# Side-chain changes in a nanobody against a Chromatiales STAS/SEC14 protein

The target is a STAS/SEC14 domain-containing protein from Chromatiales, possibly a single domain of it: MIEQIQTGSPAILAFRLSGKLHDQDYRTFVPVIENAIAAAPGPVRLLVELIDFHGWDPKAAWDDFKLGIRHYADFERMALIGDKDWEAWMGQLAKPFTRATVRHFDAAEADAAWAWIREGT

The starting nanobody, numbered sequentially along its chain, is: EVQLVESGGGLVQTGGSLRLSCTASGSISRFNVMGWYRQVPGTQYELVAGIFSDGDTDYEDSVKGRFTISRDNAKNTLYLQMNSLKPEDTGMYYCAGLNPRRGIDSWGQGTQVTVSS

Structure prediction before any mutation:
Amino acid sequence: MIEQIQTGSPAILAFRLSGKLHDQDYRTFVPVIENAIAAAPGPVRLLVELIDFHGWDPKAAWDDFKLGIRHYADFERMALIGDKDWEAWMGQLAKPFTRATVRHFDAAEADAAWAWIREGT
Amino acid sequence: EVQLVESGGGLVQTGGSLRLSCTASGSISRFNVMGWYRQVPGTQYELVAGIFSDGDTDYEDSVKGRFTISRDNAKNTLYLQMNSLKPEDTGMYYCAGLNPRRGIDSWGQGTQVTVSS
């Protein structure tokens, strides 16, 4: 499941990812993120919170890859919040297809993640 | 880690054909999805085609009917047959293998395709 978190800023997008992601999750979420990118005056910042996250099915993984390729330069900061085998997932998610600075935060560091995403805004 | 190496690029006239290969250092059966993407340097990447482990495929509209993606698990190789090439197909072509549990698992260094008028 993908749920949008309200941020109070058009330059900051936030989402909560839970369970296993499917193609339908991306059909719902992709228009939201693309509209926000188009409306922003410059690159956006992204915060992603992983809650009991089980990865992607094959179609969702392809949808995520397509989104990353399309928006290679549209993000400047990405904060990923999660714990468990997160470093292994980060190695895969720290894609060569984004120009953004990507930082990982443990669940206990959520306040630090938000502070960093809002820094200088 | 599985290394991917692209080959088969080159210079070709408009209307010509090329076949790209992506050879893996290990089994490609570990990838649930493999695909091709491309870039003209200084521009955004563009998705080209993908193939799923069940044989289902996905193509960008700009290449449908002209390009065919395929794979041979026994040879650990992904292919892109490119027919009716156009100048706008010019770019560096990359392959990728995706594992849903690990995200993008591997990618290559690219092979140049240049289509002249």
């Amino acid at each position: 499941m993908i749920e949008q978190i309200q941020t109070g800023s058009p330059a900051i997008l936030a989402f909560r990812l839970s369970g296993k992601l499917h193609d339908q999750d991306y059909r719902t979420f992709v228009p939201v993120i693309e509209n926000a990118i188009a409306a922003a005056p410059g690159p956006v910042r992204l915060l992603v919170e992983l809650i009991d996250f089980h990865g992607w099915d094959p179609k969702a993984a392809w949808d995520d890859f397509k989104l990353g390729i399309r928006h290679y330069a549209d993000f400047e900061r990405m904060a990923l919040i999660g714990d468990k085998d997160w470093e292994a997932w980060m190695g895969q998610l720290a894609k060569p297809f984004t120009r953004a600075t990507v930082r990982h935060f443990d669940a206990a560091e959520a306040d630090a993640a938000w502070a960093w995403i809002r820094e200088g805004t | 880690e599985v290394q991917l190496v692209e080959s088969g690029g080159g210079l070709v006239q408009t209307g010509g054909s090329l076949r790209l290969s992506c050879t893996a250092s290990g089994s490609i059966s570990r990838f649930n999805v493999m695909g091709w993407y491309r870039q003209v340097p200084g521009t955004q990447y563009e998705l080209v085609a993908g193939i799923f482990s069940d044989g289902d495929t996905d193509y960008e509209d700009s290449v449908k009917g002209r390009f065919t993606i395929s794979r041979d698990n026994a040879k650990n190789t992904l292919y892109l047959q490119m027919n009716s090439l156009k100048p706008e197909d010019t770019g560096m072509y990359y392959c990728a293998g995706l594992n849903p549990r690990r995200g993008i698992d591997s990618w290559g260094q690219g092979t140049q395709v240049t289509v002249s008028s």

All structures and binding outcomes here come from computed predictions rather than measurements.

1. The first variant changes glycine 50 to isoleucine in the binder's CDR2. The takeaway is that predicted binding deteriorates sharply relative to the parent, meaning the best design so far. Gly50 only grazes the target's Trp62, and with isoleucine the complex can no longer be modelled reliably. Glycine has just a hydrogen for a side chain, so it may leave room that the large tryptophan ring needs. The starting design remains the parent.

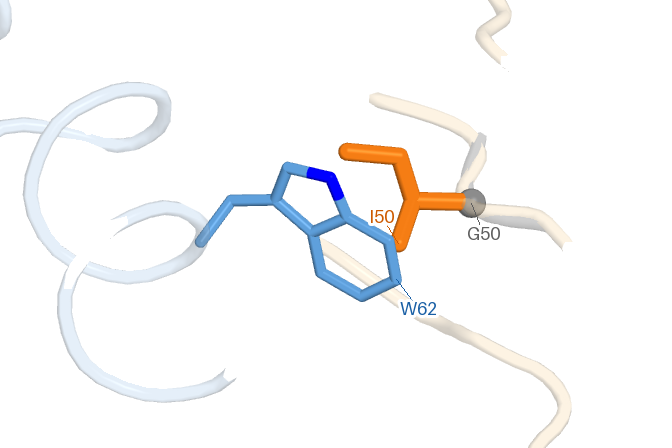
Glycine 50 to isoleucine beside target Trp62, overlaid on the parent's pose, with the old side chain gray, the new one orange and target residues blue. Throughout, dashed lines are the polar contacts of just the one model drawn; some don't hold up in repeat predictions, and the text doesn't count them.

2. The next variant changes glycine 50 to leucine. It behaves in the prediction as a severely compromised binder and is set aside. Again a slight contact with target Trp62 gives way to an uncertain binding arrangement. Leucine branches one carbon farther from the backbone than isoleucine does, so their shared failure points more toward bulk than toward a particular shape.

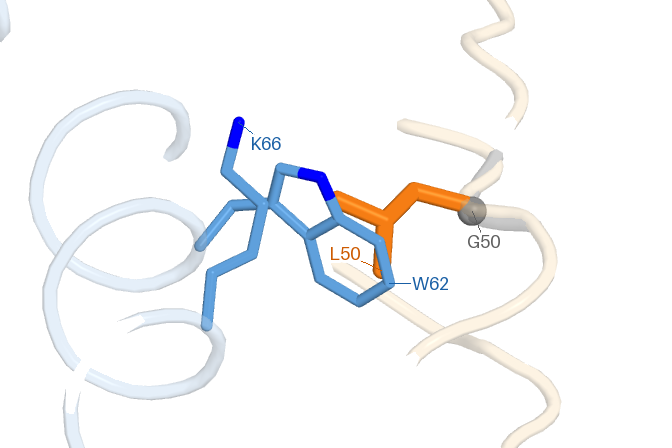
Glycine 50 to leucine, overlaid on the parent's pose, with target Trp62 and Lys66.

3. In CDR3, the mutation is proline 100 to valine. The prediction flags a possible affinity gain. Pro100 packs against the target's Trp56 and makes a backbone-to-backbone hydrogen bond with it, whereas Val100 rests against target Pro58 instead. Removing the proline ring frees the backbone, which may let this small hydrophobic side chain find a better seat despite the lost hydrogen bond. This variant becomes the parent.

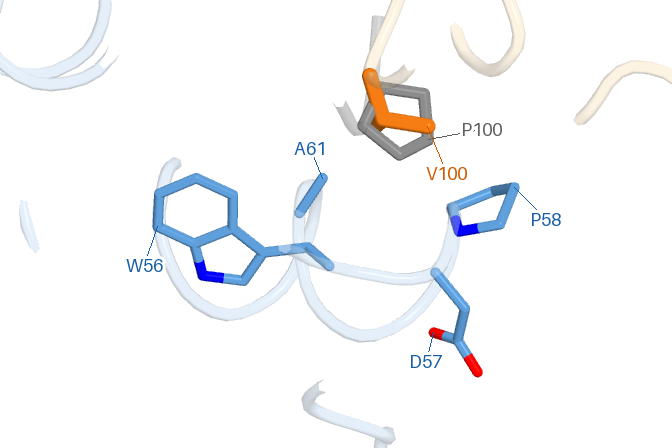
Proline 100 to valine, with target Trp56, Asp57, Pro58 and Ala61.

4. This variant combines glycine 35 to phenylalanine in CDR1 with aspartate 58 to tyrosine in CDR2. The expectation is that the pair greatly weakens binding. In the parent, Gly35 lies at the edge of target Trp62, while Asp58 hydrogen-bonds to that tryptophan and forms a salt bridge with target Lys66. The variant has no dependable docked structure. Crowding by the new rings and loss of the negative charge are both plausible causes, and neither mutation is kept.

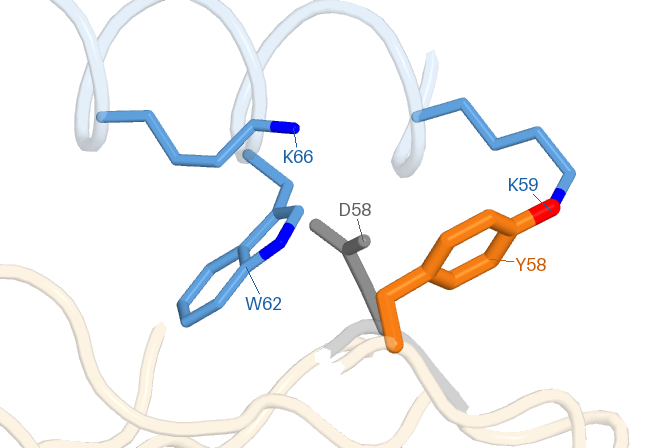
Aspartate 58 to tyrosine, overlaid on the parent's pose, with target Lys59, Trp62 and Lys66.

5. With phenylalanine 52 to asparagine, in CDR2, predicted binding worsens drastically. Phe52 lies against the target's Pro58, Lys59 and Trp62, whereas the asparagine variant cannot be placed on the target with confidence. A phenyl ring suits the nonpolar surfaces of proline, tryptophan and the lysine stem, and a short polar amide probably cannot cover them. Phe52 stays.

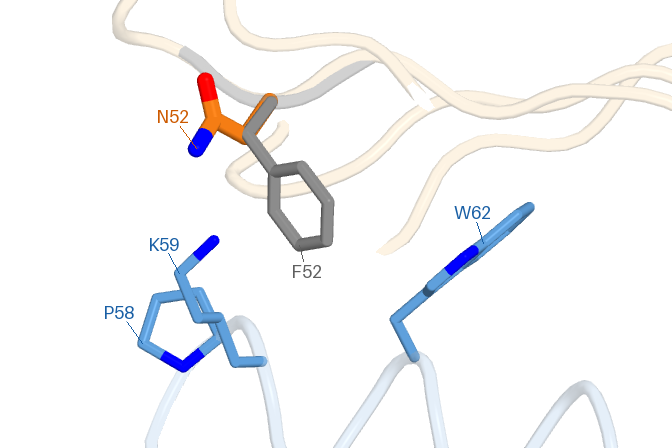
Phenylalanine 52 to asparagine, overlaid on the parent's pose, with target Pro58, Lys59 and Trp62.

6. For glycine 50 to proline, the predicted result is a steep deterioration in binding. The glancing contact between binder Gly50 and target Trp62 is replaced by no trustworthy arrangement at all. Proline is compact, but it still adds volume, restricts the backbone and removes an amide hydrogen, any of which could disturb this part of the nanobody. The parent is unchanged.

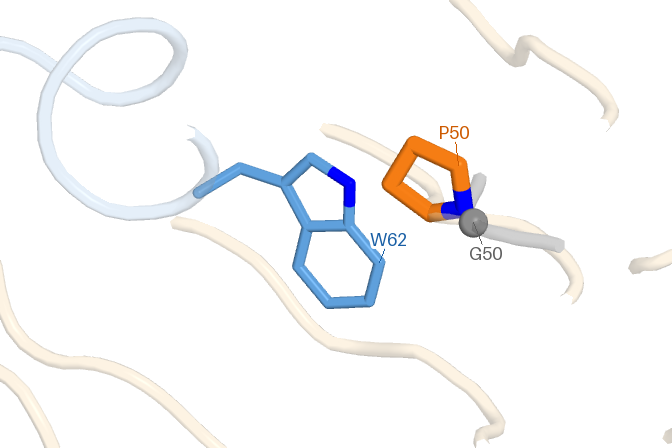
Glycine 50 to proline beside target Trp62.

7. Here glycine 50 to proline is paired with aspartate 105 to asparagine in CDR3. The variant is modelled as a compromised binder. This time a complex does form: Pro50 presses on target Trp62, and Asn105 packs against target Leu93, which Asp105 only brushes. However, binder Asp58 loses its hydrogen bond to Trp62 and its salt bridge to Lys66, and binder Glu60 pairs with that lysine instead. Filling position 50 may therefore be possible only at a cost to nearby polar contacts. Both mutations are dropped.

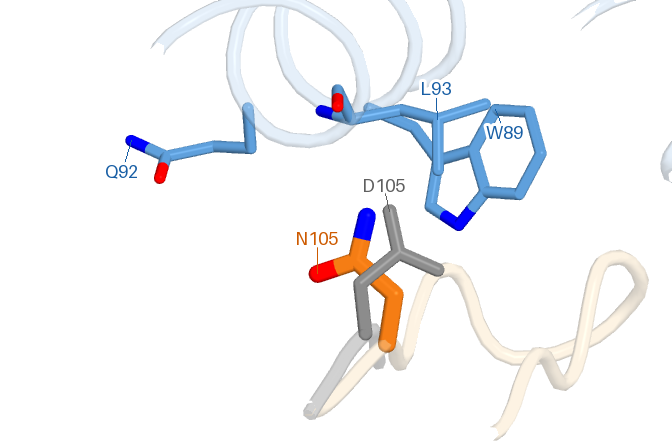
Aspartate 105 to asparagine, with target Trp89, Gln92 and Leu93.

8. The next pair is asparagine 32 to aspartate in CDR1 and aspartate 105 to threonine in CDR3. The model signals a possible gain in affinity. Asp32 packs against target Pro58 just as Asn32 does. Thr105 has no persistent contact with the target, giving up a marginal one with Leu93, and binder Tyr37 loses its contact with target Phe97. These contacts do not explain the gain, and neither mutation can be credited alone. Both pass into the new parent.

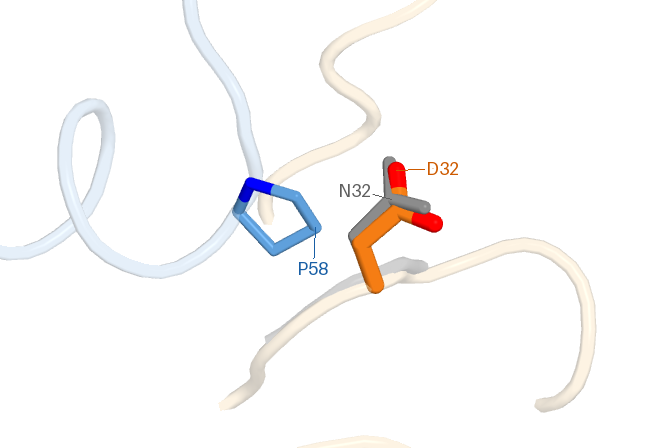
Asparagine 32 to aspartate beside target Pro58.

9. This variant carries methionine 34 to tyrosine in CDR1 together with glycine 50 to isoleucine. The combination is expected to weaken binding severely. Both original residues make only slight contact with target Trp62, and no credible complex emerges once they are enlarged. Isoleucine 50 is disruptive by itself in variant 1, so the result says little about the tyrosine except that it offers no rescue. Neither is retained.

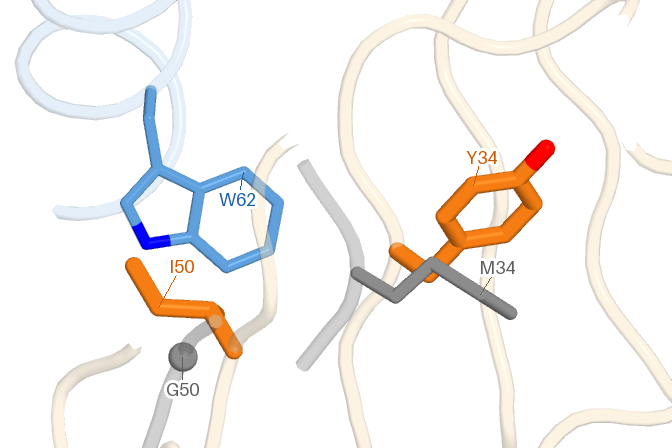
Glycine 50 to isoleucine and methionine 34 to tyrosine, with target Trp62.

10. With valine 33 to isoleucine, in CDR1, computed binding worsens. In the current parent, Val33 packs against target Trp62, and the longer Ile33 reaches target Pro58 as well. The added contact does not account for the decline. One possibility is that the extra carbon crowds a patch already occupied by binder Phe52 and Val100. Touching more of the target need not mean fitting it better, and Val33 is kept.

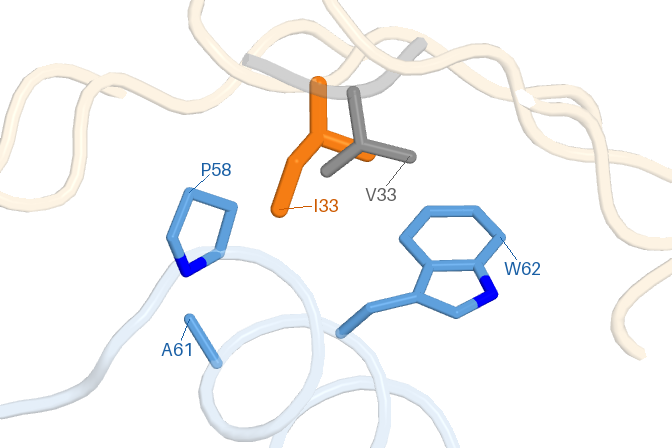
Valine 33 to isoleucine, with target Pro58, Ala61 and Trp62.

11. For aspartate 32 to glycine, the upshot is that predicted binding holds about steady. Binder Asp32 rests on target Pro58, while Gly32 scarcely reaches it. Since the whole side chain can go with little effect, neither its packing nor its charge appears essential. With no clear advantage to glycine, the parent keeps Asp32.

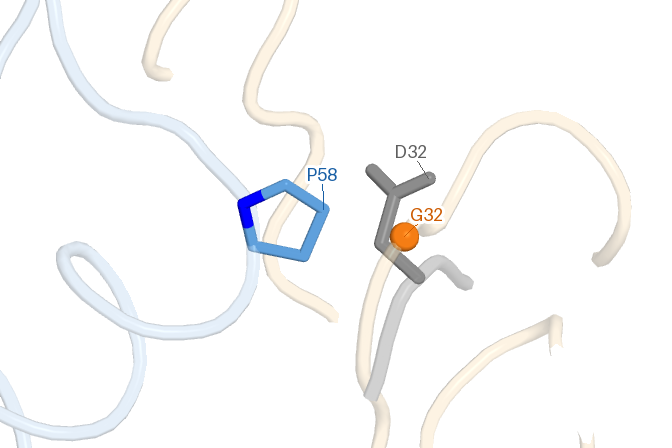
Aspartate 32 to glycine beside target Pro58.

12. Two binder glycines change together, glycine 35 to methionine and glycine 50 to tryptophan. In the model this variant behaves as a badly impaired binder. Each glycine lightly touches target Trp62 in the parent, and the variant finds no convincing position on the target. The large side chains probably take up space that Trp62 needs. This agrees with the other results at position 50, although it cannot establish a separate effect at position 35. Both glycines stay.

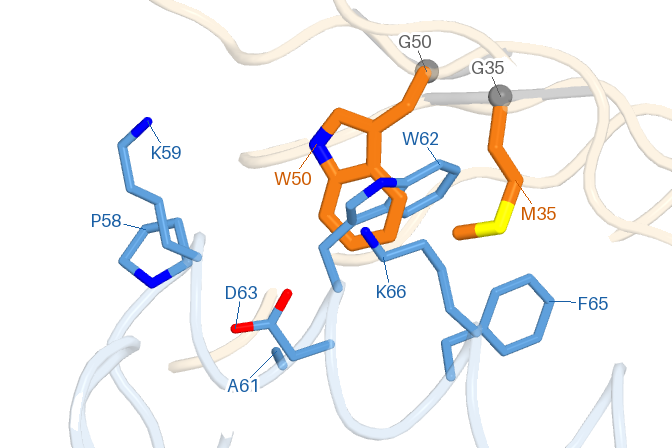
Glycine 50 to tryptophan and glycine 35 to methionine, overlaid on the parent's pose, with target residues including Trp62, Phe65 and Lys66.

13. The mutation phenylalanine 52 to leucine is flagged by the prediction as a possible affinity loss. Leu52 still meets the target's Pro58, Lys59 and Trp62, but binder Tyr37 loses contact with target Phe65, and binder Val100 with Pro58. Leucine does less harm than asparagine does in variant 5. Together, these results suggest that hydrophobicity helps here and that a broad, flat ring seats the binder better than a smaller branched chain. Phe52 is retained.

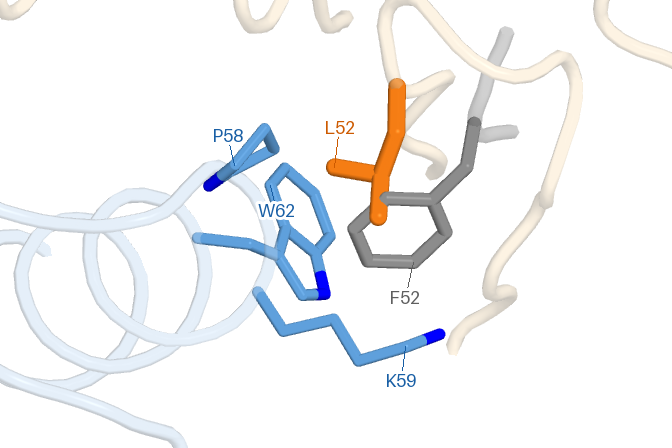
Phenylalanine 52 to leucine, with target Pro58, Lys59 and Trp62.

14. Changing aspartate 58 to lysine reverses a charge in CDR2, and the expectation is that it weakens binding. The hydrogen bond to target Trp62 and the salt bridge to target Lys66 disappear, leaving Lys58 in faint contact with the target's Asp23, Lys59, Trp62 and Asp63. Elsewhere, binder Tyr37 regains target Phe97, and the Val100 backbone hydrogen-bonds to target Trp89, apparently without making up the loss. A carboxylate seems better suited to a site flanked by target lysines, and Asp58 stays.

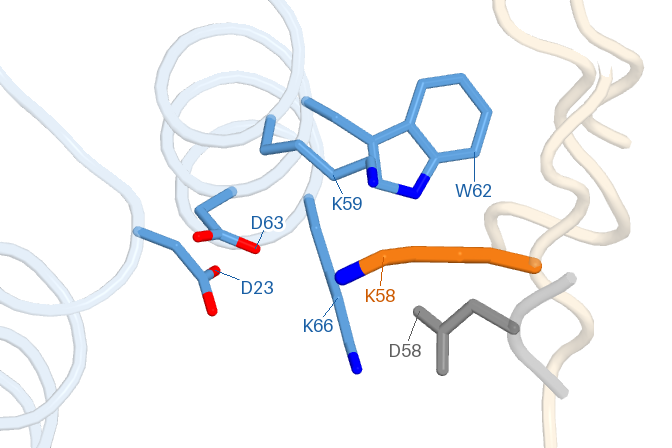
Aspartate 58 to lysine, with target Asp23, Lys59, Trp62, Asp63 and Lys66.

15. With glycine 50 to leucine plus glycine 103 to serine in CDR3, modelled binding worsens greatly. In the parent, Gly50 skims target Trp62 and Gly103 skims target Leu93, while the variant yields no reliable complex. Leucine 50 alone has a similar effect in variant 2, so the serine cannot be judged separately. Neither mutation is carried forward.

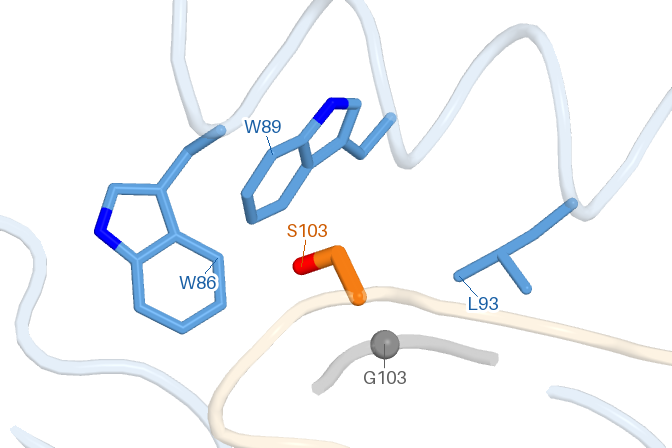
Glycine 103 to serine, with target Trp86, Trp89 and Leu93.

16. For leucine 98 to isoleucine, in CDR3, the conclusion is that predicted binding improves. In the current parent, Leu98 packs against the target's small Ala61, whereas Ile98 lies against target Trp62 and Phe65. The two side chains are the same size, so shape is the likely explanation: branching nearer the backbone may present more nonpolar surface to the aromatic rings. This variant becomes the parent.

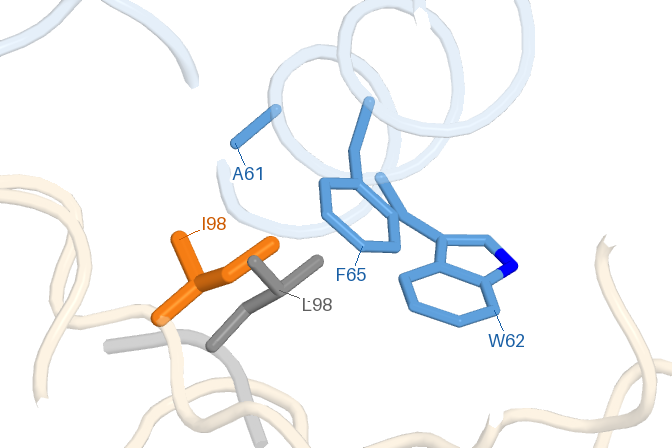
Leucine 98 to isoleucine, with target Ala61, Trp62 and Phe65.

17. This variant joins methionine 34 to phenylalanine in CDR1 with aspartate 56 to leucine in CDR2. It is predicted to behave as a poorer binder. Met34 just reaches target Trp62, while Phe34 makes no lasting target contact. Binder Asp56 forms a salt bridge with target Lys59, which the uncharged Leu56 merely grazes. Binder Val33 gains contact with target Pro58, but binder Ala96 loses target Phe65. The broken salt bridge is a plausible cause, though the phenylalanine may contribute. Both mutations are discarded.

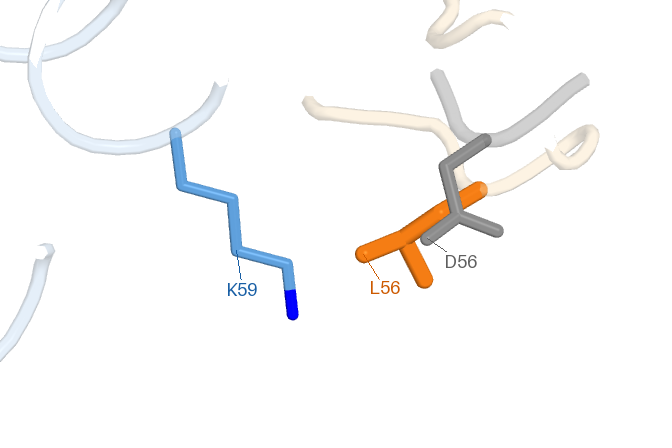
Aspartate 56 to leucine beside target Lys59.

The best design overall is variant 16, which carries asparagine 32 to aspartate, leucine 98 to isoleucine, proline 100 to valine and aspartate 105 to threonine. Its predicted binding is far better than that of the starting design, although the modelled interface is only moderately certain.

Its sequence is: EVQLVESGGGLVQTGGSLRLSCTASGSISRFDVMGWYRQVPGTQYELVAGIFSDGDTDYEDSVKGRFTISRDNAKNTLYLQMNSLKPEDTGMYYCAGINVRRGITSWGQGTQVTVSS

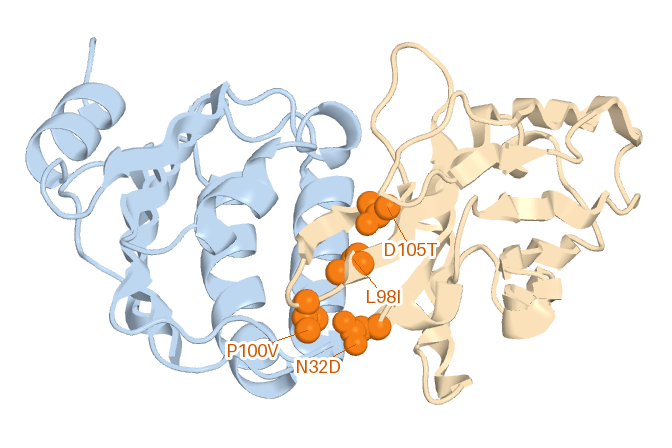
The whole final complex, with the target pale blue, the binder pale orange and the side chains that differ from the start as orange spheres.

For this target, the predictions favor close hydrophobic packing along the helical surface bearing Pro58, Trp62, Phe65 and Ile69. On the binder, that means an aromatic ring at position 52, valine at 33 and 100, and isoleucine at 98. Binder Tyr37, Tyr45, Leu47, Ala96, Ile104 and Trp107 complete the contact surface, which extends to the target's Tyr72, Leu93, Pro96 and Phe97, although no variant tests these positions.

The predictions also favor negative charges facing the target's lysines: binder Asp58 for Lys66 and the hydrogen bond to Trp62, and, less certainly, binder Asp56 for Lys59. Position 32 is comparatively tolerant, and threonine at 105 is supported only as part of a pair.

Above all, the predictions favor keeping glycine at binder position 50, beside target Trp62, since every replacement tried fares worse. Enlarging Gly35 or Met34 also looks unpromising, though each is changed only alongside another mutation. The other changes to avoid are lengthening Val33, making position 52 smaller or polar, and placing a positive charge at position 58.